# Reading a minibinder's interface with molybdopterin synthase

The starting design is a 70-residue minibinder that lays two helices and their connecting loop against the catalytic subunit of molybdopterin synthase from diatoms (Bacillariophyta). All structures and binding outcomes here are computed, not measured.

Target sequence: MADSSSTIEPLSDGKQPPSSFKQPLNDNTSNYLIQVSNTLPSHHEIQQFLTASNCGAISTFTGITRDNFAGKKVTALSYEGYTPMAIKELTNLCRDAHVKYPNVARMVAVHILGDCPVGEASVVVGSSSPHRREAIACTEYLIDELKGRVPIWKKEIYEGDEESVWKENVEWKDGRRRRVMVKEES

Starting binder: MEERRERQYARLVEIAVRLFEKYSDSEYSEEEKEDFMEYLLERIRKAFPDVSDEEIREVAERFEREIERR

Computed backbone of the complex, before any changes:
Amino acid sequence: MADSSSTIEPLSDGKQPPSSFKQPLNDNTSNYLIQVSNTLPSHHEIQQFLTASNCGAISTFTGITRDNFAGKKVTALSYEGYTPMAIKELTNLCRDAHVKYPNVARMVAVHILGDCPVGEASVVVGSSSPHRREAIACTEYLIDELKGRVPIWKKEIYEGDEESVWKENVEWKDGRRRRVMVKEES
Amino acid sequence: MEERRERQYARLVEIAVRLFEKYSDSEYSEEEKEDFMEYLLERIRKAFPDVSDEEIREVAERFEREIERR
Repeated sequence: MADSSSTIEPLSDGKQPPSSFKQPLNDNTSNYLIQVSNTLPSHHEIQQFLTASNCGAISTFTGITRDNFAGKKVTALSYEGYTPMAIKELTNLCRDAHVKYPNVARMVAVHILGDCPVGEASVVVGSSSPHRREAIACTEYLIDELKGRVPIWKKEIYEGDEESVWKENVEWKDGRRRRVMVKEES
Repeated sequence: MEERRERQYARLVEIAVRLFEKYSDSEYSEEEKEDFMEYLLERIRKAFPDVSDEEIREVAERFEREIERR
């Protein structure tokens, strides 16, 4: 039976988000789909989750692996992260976003762990709202904040025999943190 | 020893320390922070199976200093 369009099965590490539901509620309460695992829900599953009768807009952002970083050919990124804390941070992110965008009905924040080859998605955020402006703004807020909040980092895997390189998730921090602190004069 | 290994090790350690610093003054409990620290140390050991106990201890001390700095 190919009822493939019907079930979203967020793969979690056996835990539910602390204060949000993985399943939609048919009421006025915002719903969050949060997942940090080796797979992502499909785009169809995400769209089904974000669809609500009182919403006329869905906005999503999908981060995908490109084949070049700093002049080198990349075949994949490999993401690592601390799932218990990542789930808490994503849950808090969705709650903060709901405070800022109270008319948003549903949100998605999902991130892969493990290998993410070129062309594959590593992260999806999204939201639904009655009108487009809040959905677009909320989705942008989600991805901008996600980059700075979750304990997820990556390793670039290069083509050929070049040695892989560990990197912070620049998008998670935006790269603006220029402070080192403790000092270097010693 | 290998300069390449040392650079890659130092890079991963700096990432781990910055990640830990981000959460060192958060509302997480001491137990949650300790679990996160142990996770980071285990990831370093997995990435560098030849890491010495001395090297790991040095990284753990850096985590402790980040907590005390707050």

The binder's first helix runs across the target's Trp153 and Trp166, with acidic Glu163 and Glu168 alongside. Its loop and second helix meet the target's Glu80, Tyr82, Met85 and Lys88. Each mutant is made from, and compared with, the template: the best design so far.

## p.Lys22Gly, p.Tyr23Met and p.Ala47Arg

Would p.Lys22Gly, p.Tyr23Met and p.Ala47Arg hurt the binder's grip?

Prediction: Yes, severely. In the template, Lys22 rests on the target's Trp172, Tyr23 covers Met85, Glu89 and Pro151, and Ala47 grazes Trp166. The mutant has no reliable pose. Glycine may destabilize the first helix, but no mutation can be singled out.

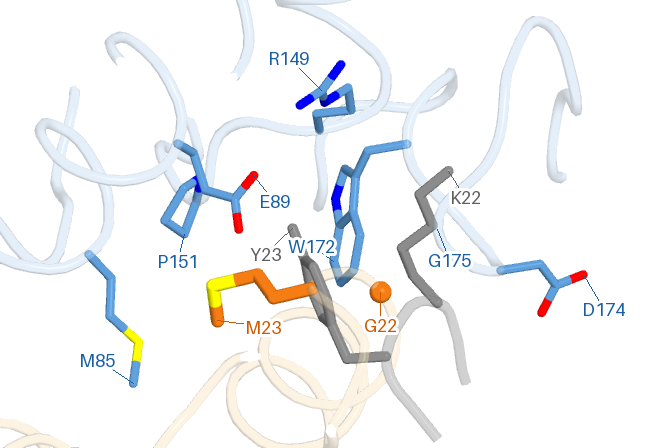
Binder p.Tyr23Met and p.Lys22Gly near target Met85, Pro151 and Trp172, with old side chains gray, new ones orange and target residues blue. Only one of the repeated predictions is pictured each time, with dashes for its possible hydrogen bonds; some don't hold up in repeat predictions, and the text doesn't count them.

## p.Arg4Lys, p.Leu19Val and p.Tyr23Trp

Will the target be bound less tightly after p.Arg4Lys, p.Leu19Val and p.Tyr23Trp?

Prediction: Yes, far less tightly. Arg4 normally pairs with the target's Glu163, and Leu19 lies against Trp153 and Trp172. Tryptophan may be too bulky at position 23, though without a dependable pose the cause stays open.

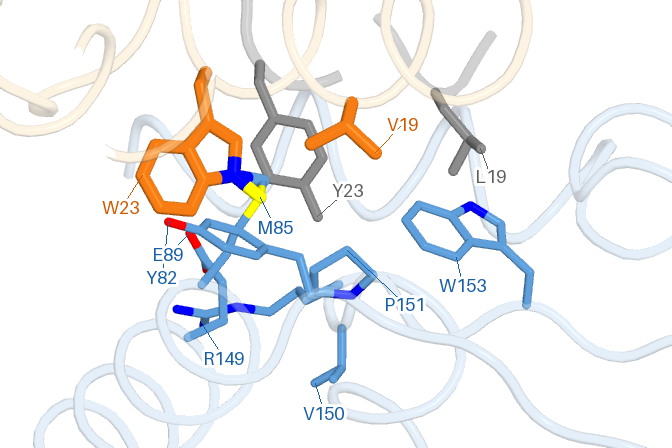
Binder p.Tyr23Trp and p.Leu19Val near target Met85, Pro151 and Trp153.

## p.Glu32Met

What would you expect from p.Glu32Met?

Prediction: Expect much weaker binding. Glu32, on the second helix, forms a salt bridge with the target's Lys88, which neutral methionine cannot do. This lone mutation leaves no credible pose, suggesting that the charge pair helps anchor the binder.

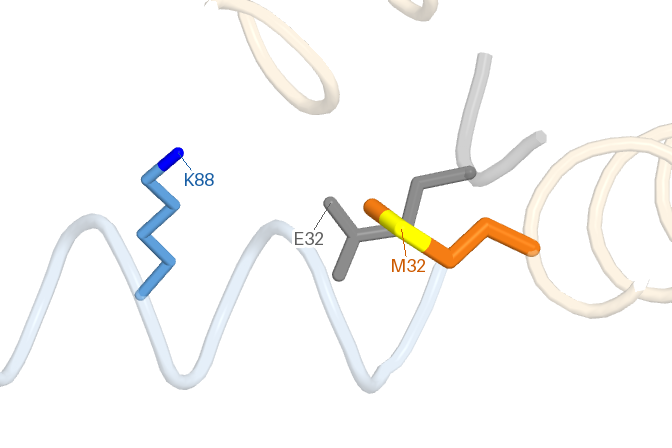
Binder p.Glu32Met beside target Lys88.

## p.Gln8Tyr, p.Phe36Ile and p.Tyr39Trp

In which direction do p.Gln8Tyr, p.Phe36Ile and p.Tyr39Trp push binding?

Prediction: Sharply downward. The template's Gln8 only brushes the target, but Phe36 nestles against Tyr82, Met85 and Pro151, and Tyr39 hydrogen-bonds to the Gly81 backbone. Reshaping both aromatics may spoil the fit, although the mutant's placement is too uncertain to tell.

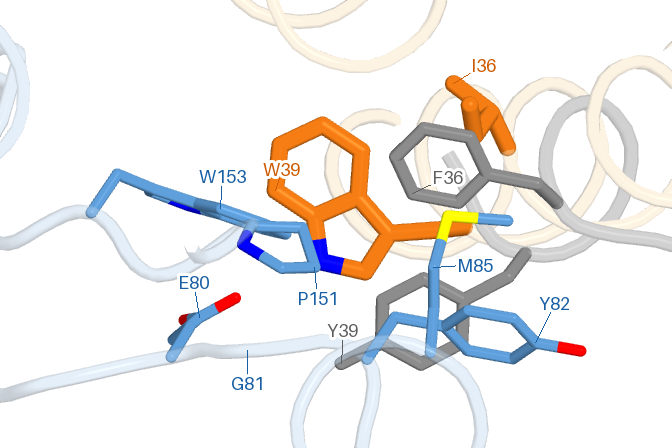
Binder p.Tyr39Trp and p.Phe36Ile, overlaid on the template's pose, near target Gly81, Tyr82 and Met85.

## p.Arg11Gln

If the template acquires p.Arg11Gln, which way would binding move?

Prediction: Upward, most likely. Arg11, on the first helix, lies against the target's Val165 and Trp166. Glutamine keeps both contacts and adds a hydrogen bond to the Trp166 backbone, so its shorter, neutral amide seems better matched to this strand. This mutant becomes the template.

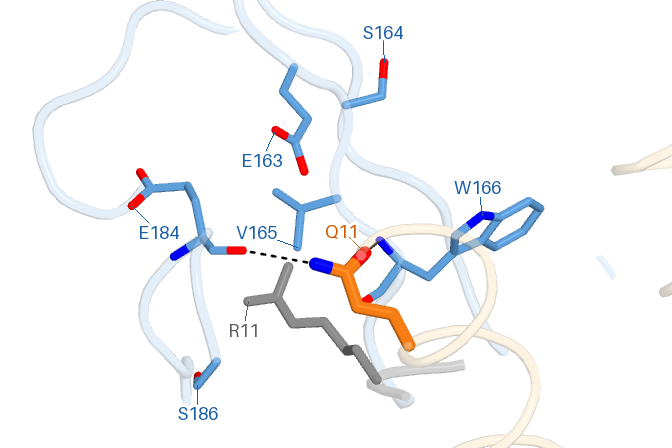
Binder p.Arg11Gln beside target Val165 and Trp166.

## p.Arg4Lys, p.Arg7Asp and p.Tyr28Glu

Would p.Arg4Lys, p.Arg7Asp and p.Tyr28Glu hurt the binder's grip?

Prediction: Yes, badly. In the current template, Arg4 hydrogen-bonds to the target's Asp161 backbone, Arg7 pairs with Glu163, and the loop's Tyr28 hydrogen-bonds to Glu89. No trustworthy pose emerges, possibly because both new acids would face target glutamates.

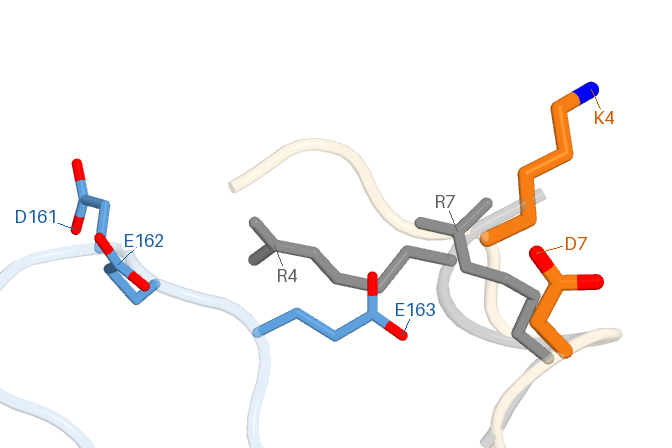
Binder p.Arg4Lys and p.Arg7Asp, overlaid on the template's pose, near target Asp161 and Glu163.

## p.Arg7Asn, p.Tyr23Asp and p.Tyr28Leu

Will the target be bound less tightly after p.Arg7Asn, p.Tyr23Asp and p.Tyr28Leu?

Prediction: Yes, much less tightly. Asparagine cannot replace Arg7's salt bridge to the target's Glu163, leucine lacks the hydroxyl Tyr28 offers Glu89, and Asp23 would bring negative charge near that glutamate. Any of these could contribute, as the mutant cannot be placed with confidence.

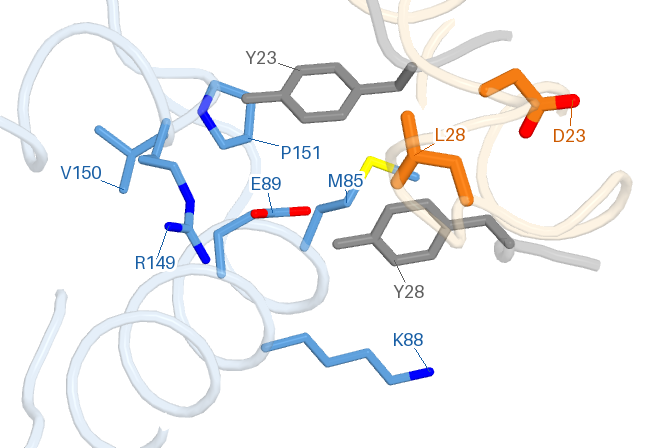
Binder p.Tyr23Asp and p.Tyr28Leu, overlaid on the template's pose, near target Met85, Glu89 and Pro151.

## p.Leu19Val, p.Tyr23Asn and p.Ala47His

What would you expect from p.Leu19Val, p.Tyr23Asn and p.Ala47His?

Prediction: Expect stronger binding, probably. Val19 keeps leucine's contact with the target's Trp153 and adds Pro151. Asn23 gives up Glu89 but retains Met85, Pro151 and tyrosine's hydrogen bond to the Arg149 backbone. Where Ala47 hardly reached Trp166, histidine settles against it and hydrogen-bonds to Glu80.

The binder's Lys22 also trades a hydrogen bond to the Gly148 backbone for a salt bridge with Glu168. The credit cannot be divided, and all three mutations enter the template.

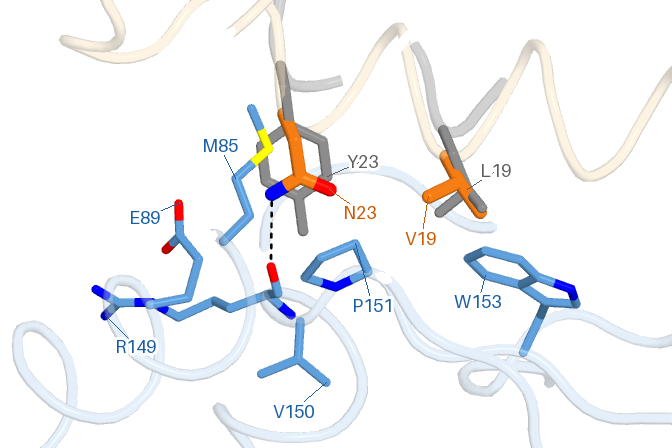
Binder p.Tyr23Asn and p.Leu19Val near target Arg149, Pro151 and Trp153.

## p.Gln11Glu, p.Arg18Glu and p.Val19Ile

In which direction do p.Gln11Glu, p.Arg18Glu and p.Val19Ile push binding?

Prediction: Steeply downward. Glu11 lacks the donor group glutamine can offer the target's Trp166 backbone, Glu18 would oppose Arg18's partner Glu168, and Ile19 adds bulk beside Pro151 and Trp153. Repulsion is plausible, but there is no reliable pose to confirm it.

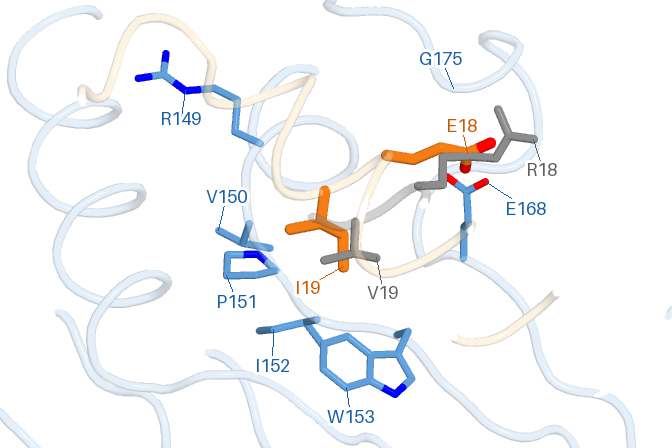
Binder p.Val19Ile and p.Arg18Glu, overlaid on the template's pose, near target Pro151, Trp153 and Glu168.

## p.Arg7Asn, p.Arg18Asp and p.Asp25Asn

If the template acquires p.Arg7Asn, p.Arg18Asp and p.Asp25Asn, which way would binding move?

Prediction: Far downward, most likely. Asn7 loses the salt bridge to the target's Glu163. Asp18 finds Arg177 but sits close to like-charged Glu168, formerly arginine's partner. Loop position 25 makes no lasting contact either way.

The binder shifts, gaining contacts through Phe20 and Asn23 while Arg4 and Gln11 lose their hydrogen bonds to the target backbone. The gains apparently do not compensate.

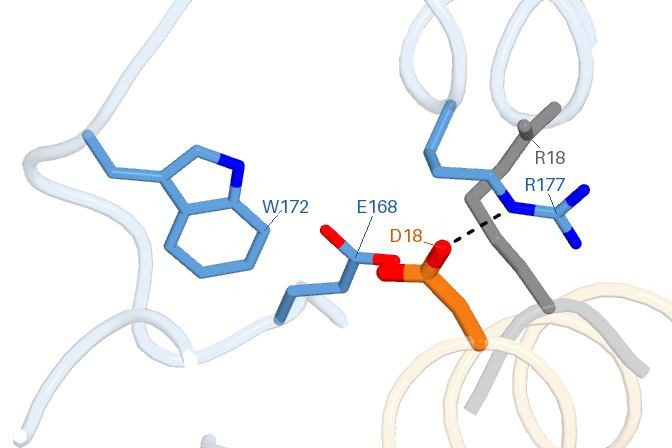
Binder p.Arg18Asp near target Glu168 and Arg177.

## p.Met37Ala

Would p.Met37Ala hurt the binder's grip?

Prediction: No, binding should hold about steady. Neither methionine nor alanine at this second-helix position keeps contact with the target, which probably explains the tolerance. The template retains Met37.

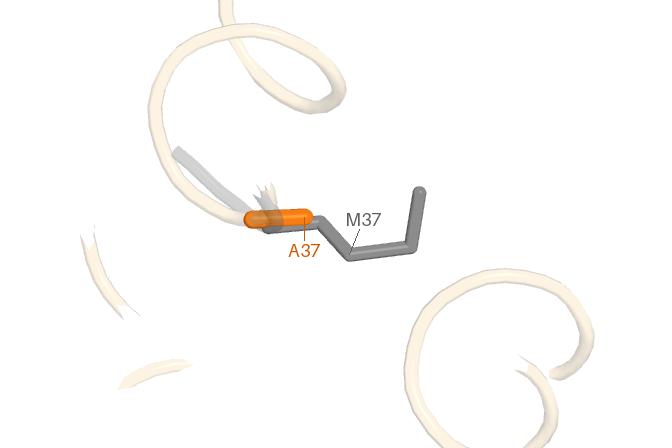
Binder p.Met37Ala, with no target residue close enough to draw.

## p.Glu38Arg

Will the target be bound less tightly after p.Glu38Arg?

Prediction: No, about equally tightly. Neither side chain engages the target from this spot on the second helix, so even reversing the charge appears to matter little. Glu38 stays.

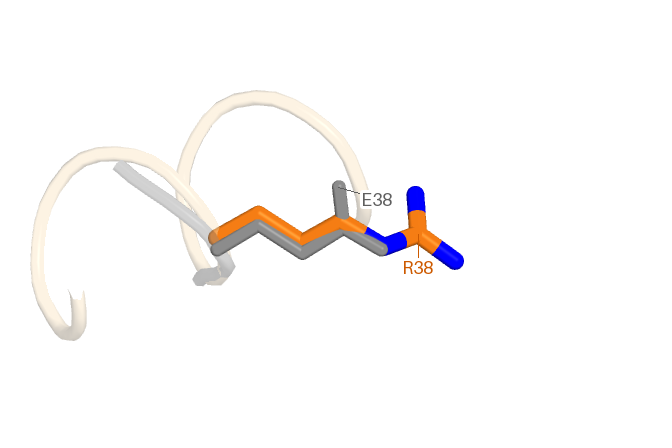
Binder p.Glu38Arg, with no target residue within drawing range.

## p.Arg7Tyr, p.Glu27Leu and p.Glu32Lys

What would you expect from p.Arg7Tyr, p.Glu27Leu and p.Glu32Lys?

Prediction: Expect far weaker binding. The loop's Glu27 merely skims the target's Asn92, but Arg7 and Glu32 form salt bridges with Glu163 and Lys88. The mutant has no convincing pose. Given the p.Glu32Met result, lysine facing Lys88 is a likely contributor.

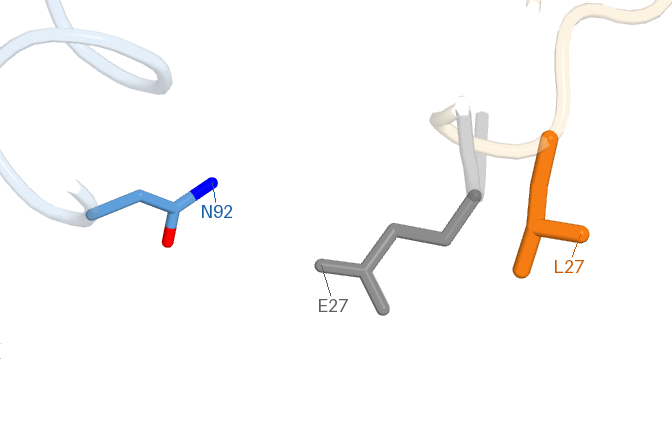
Binder p.Glu27Leu beside target Asn92.

## p.Asn23Phe

In which direction does p.Asn23Phe push binding?

Prediction: Nowhere much; it stays put. Phenylalanine loses asparagine's contact with the target's Met85 and its hydrogen bond to the Arg149 backbone, but lies against Glu89, Arg149, Val150 and Pro151. Broader packing may offset the lost bond. The template keeps Asn23.

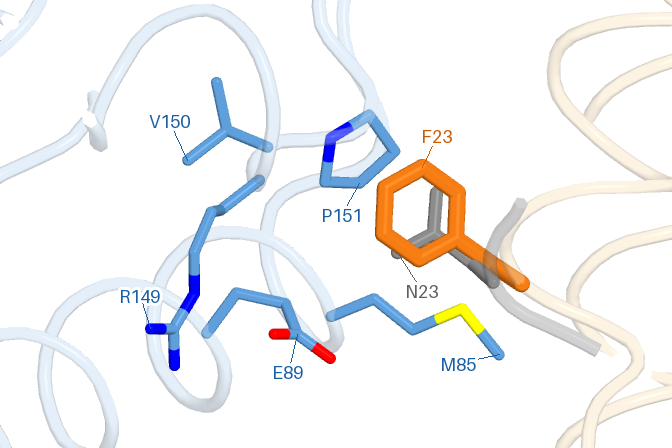
Binder p.Asn23Phe near target Glu89, Arg149, Val150 and Pro151.

## p.Arg43Leu

If the template acquires p.Arg43Leu, which way would binding move?

Prediction: A long way downward, most likely. Arg43, on the second helix, forms a salt bridge with the target's Glu80. Leucine touches Glu80 and Trp153 but offers no charge, while the binder's His47 loses its packing against Glu80 and Phe36 leaves Pro151. Hydrophobic contact seems a poor substitute here.

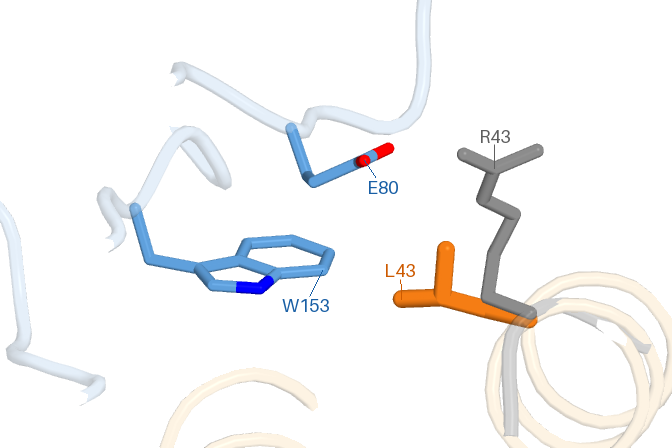
Binder p.Arg43Leu beside target Glu80 and Trp153.

## p.Gln8Ile

Would p.Gln8Ile hurt the binder's grip?

Prediction: Yes, greatly. In this template, Gln8 touches the target's Glu163 and hydrogen-bonds to the Ser164 backbone. Isoleucine cannot make that bond and meets Trp166 instead. The binder shifts: Phe20 gains Met85, but Arg4 loses its bond to Asp161, Arg7 its salt bridge, and Gln11 its packing on Trp166. Glutamine probably helps hold the first helix in register.

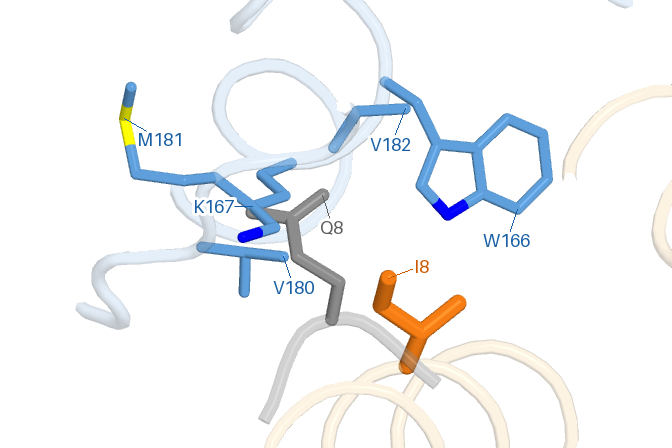
Binder p.Gln8Ile near target Trp166 and Lys167, with the template overlaid on the mutant's pose.

## The resulting design

The best design carries p.Arg11Gln, p.Leu19Val, p.Tyr23Asn and p.Ala47His. It has a confidently modelled interface and is predicted to bind far better than the starting design.

Final binder: MEERRERQYAQLVEIAVRVFEKNSDSEYSEEEKEDFMEYLLERIRKHFPDVSDEEIREVAERFEREIERR

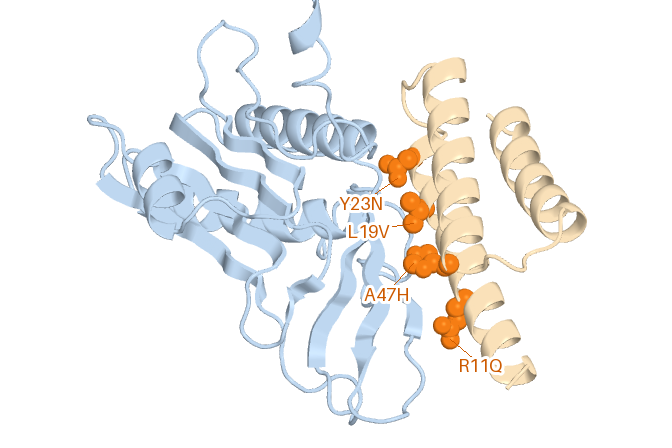
The whole final complex, with the target pale blue, the binder pale orange and side chains that differ from the start as orange spheres.

## What this target wants from a binder

The predictions favor a nonpolar center. Binder Leu12, Ile15, Val19 and Leu40 cover the target's Trp153, Trp166 and Pro151, while aromatic Tyr28, Phe36 and Tyr39 gather around Tyr82 and Met85.

Around it, they favor complementary charges. Single mutations support an acid at binder position 32 facing Lys88 and arginine at 43 facing Glu80. Support for Arg4 and Arg7 near Glu163, and Arg18 and Lys22 near Glu168, is less direct.

They also favor glutamines at binder positions 8 and 11, bonding to the target's backbone. Position 23 accepts asparagine or phenylalanine. His47 adds a bond to Glu80, though it is never tested alone, and positions 37 and 38 tolerate the changes tried.

The predictions argue against swapping the polar anchors at 8, 32 and 43 for hydrophobic side chains and, more tentatively, against placing acids opposite the target's glutamates.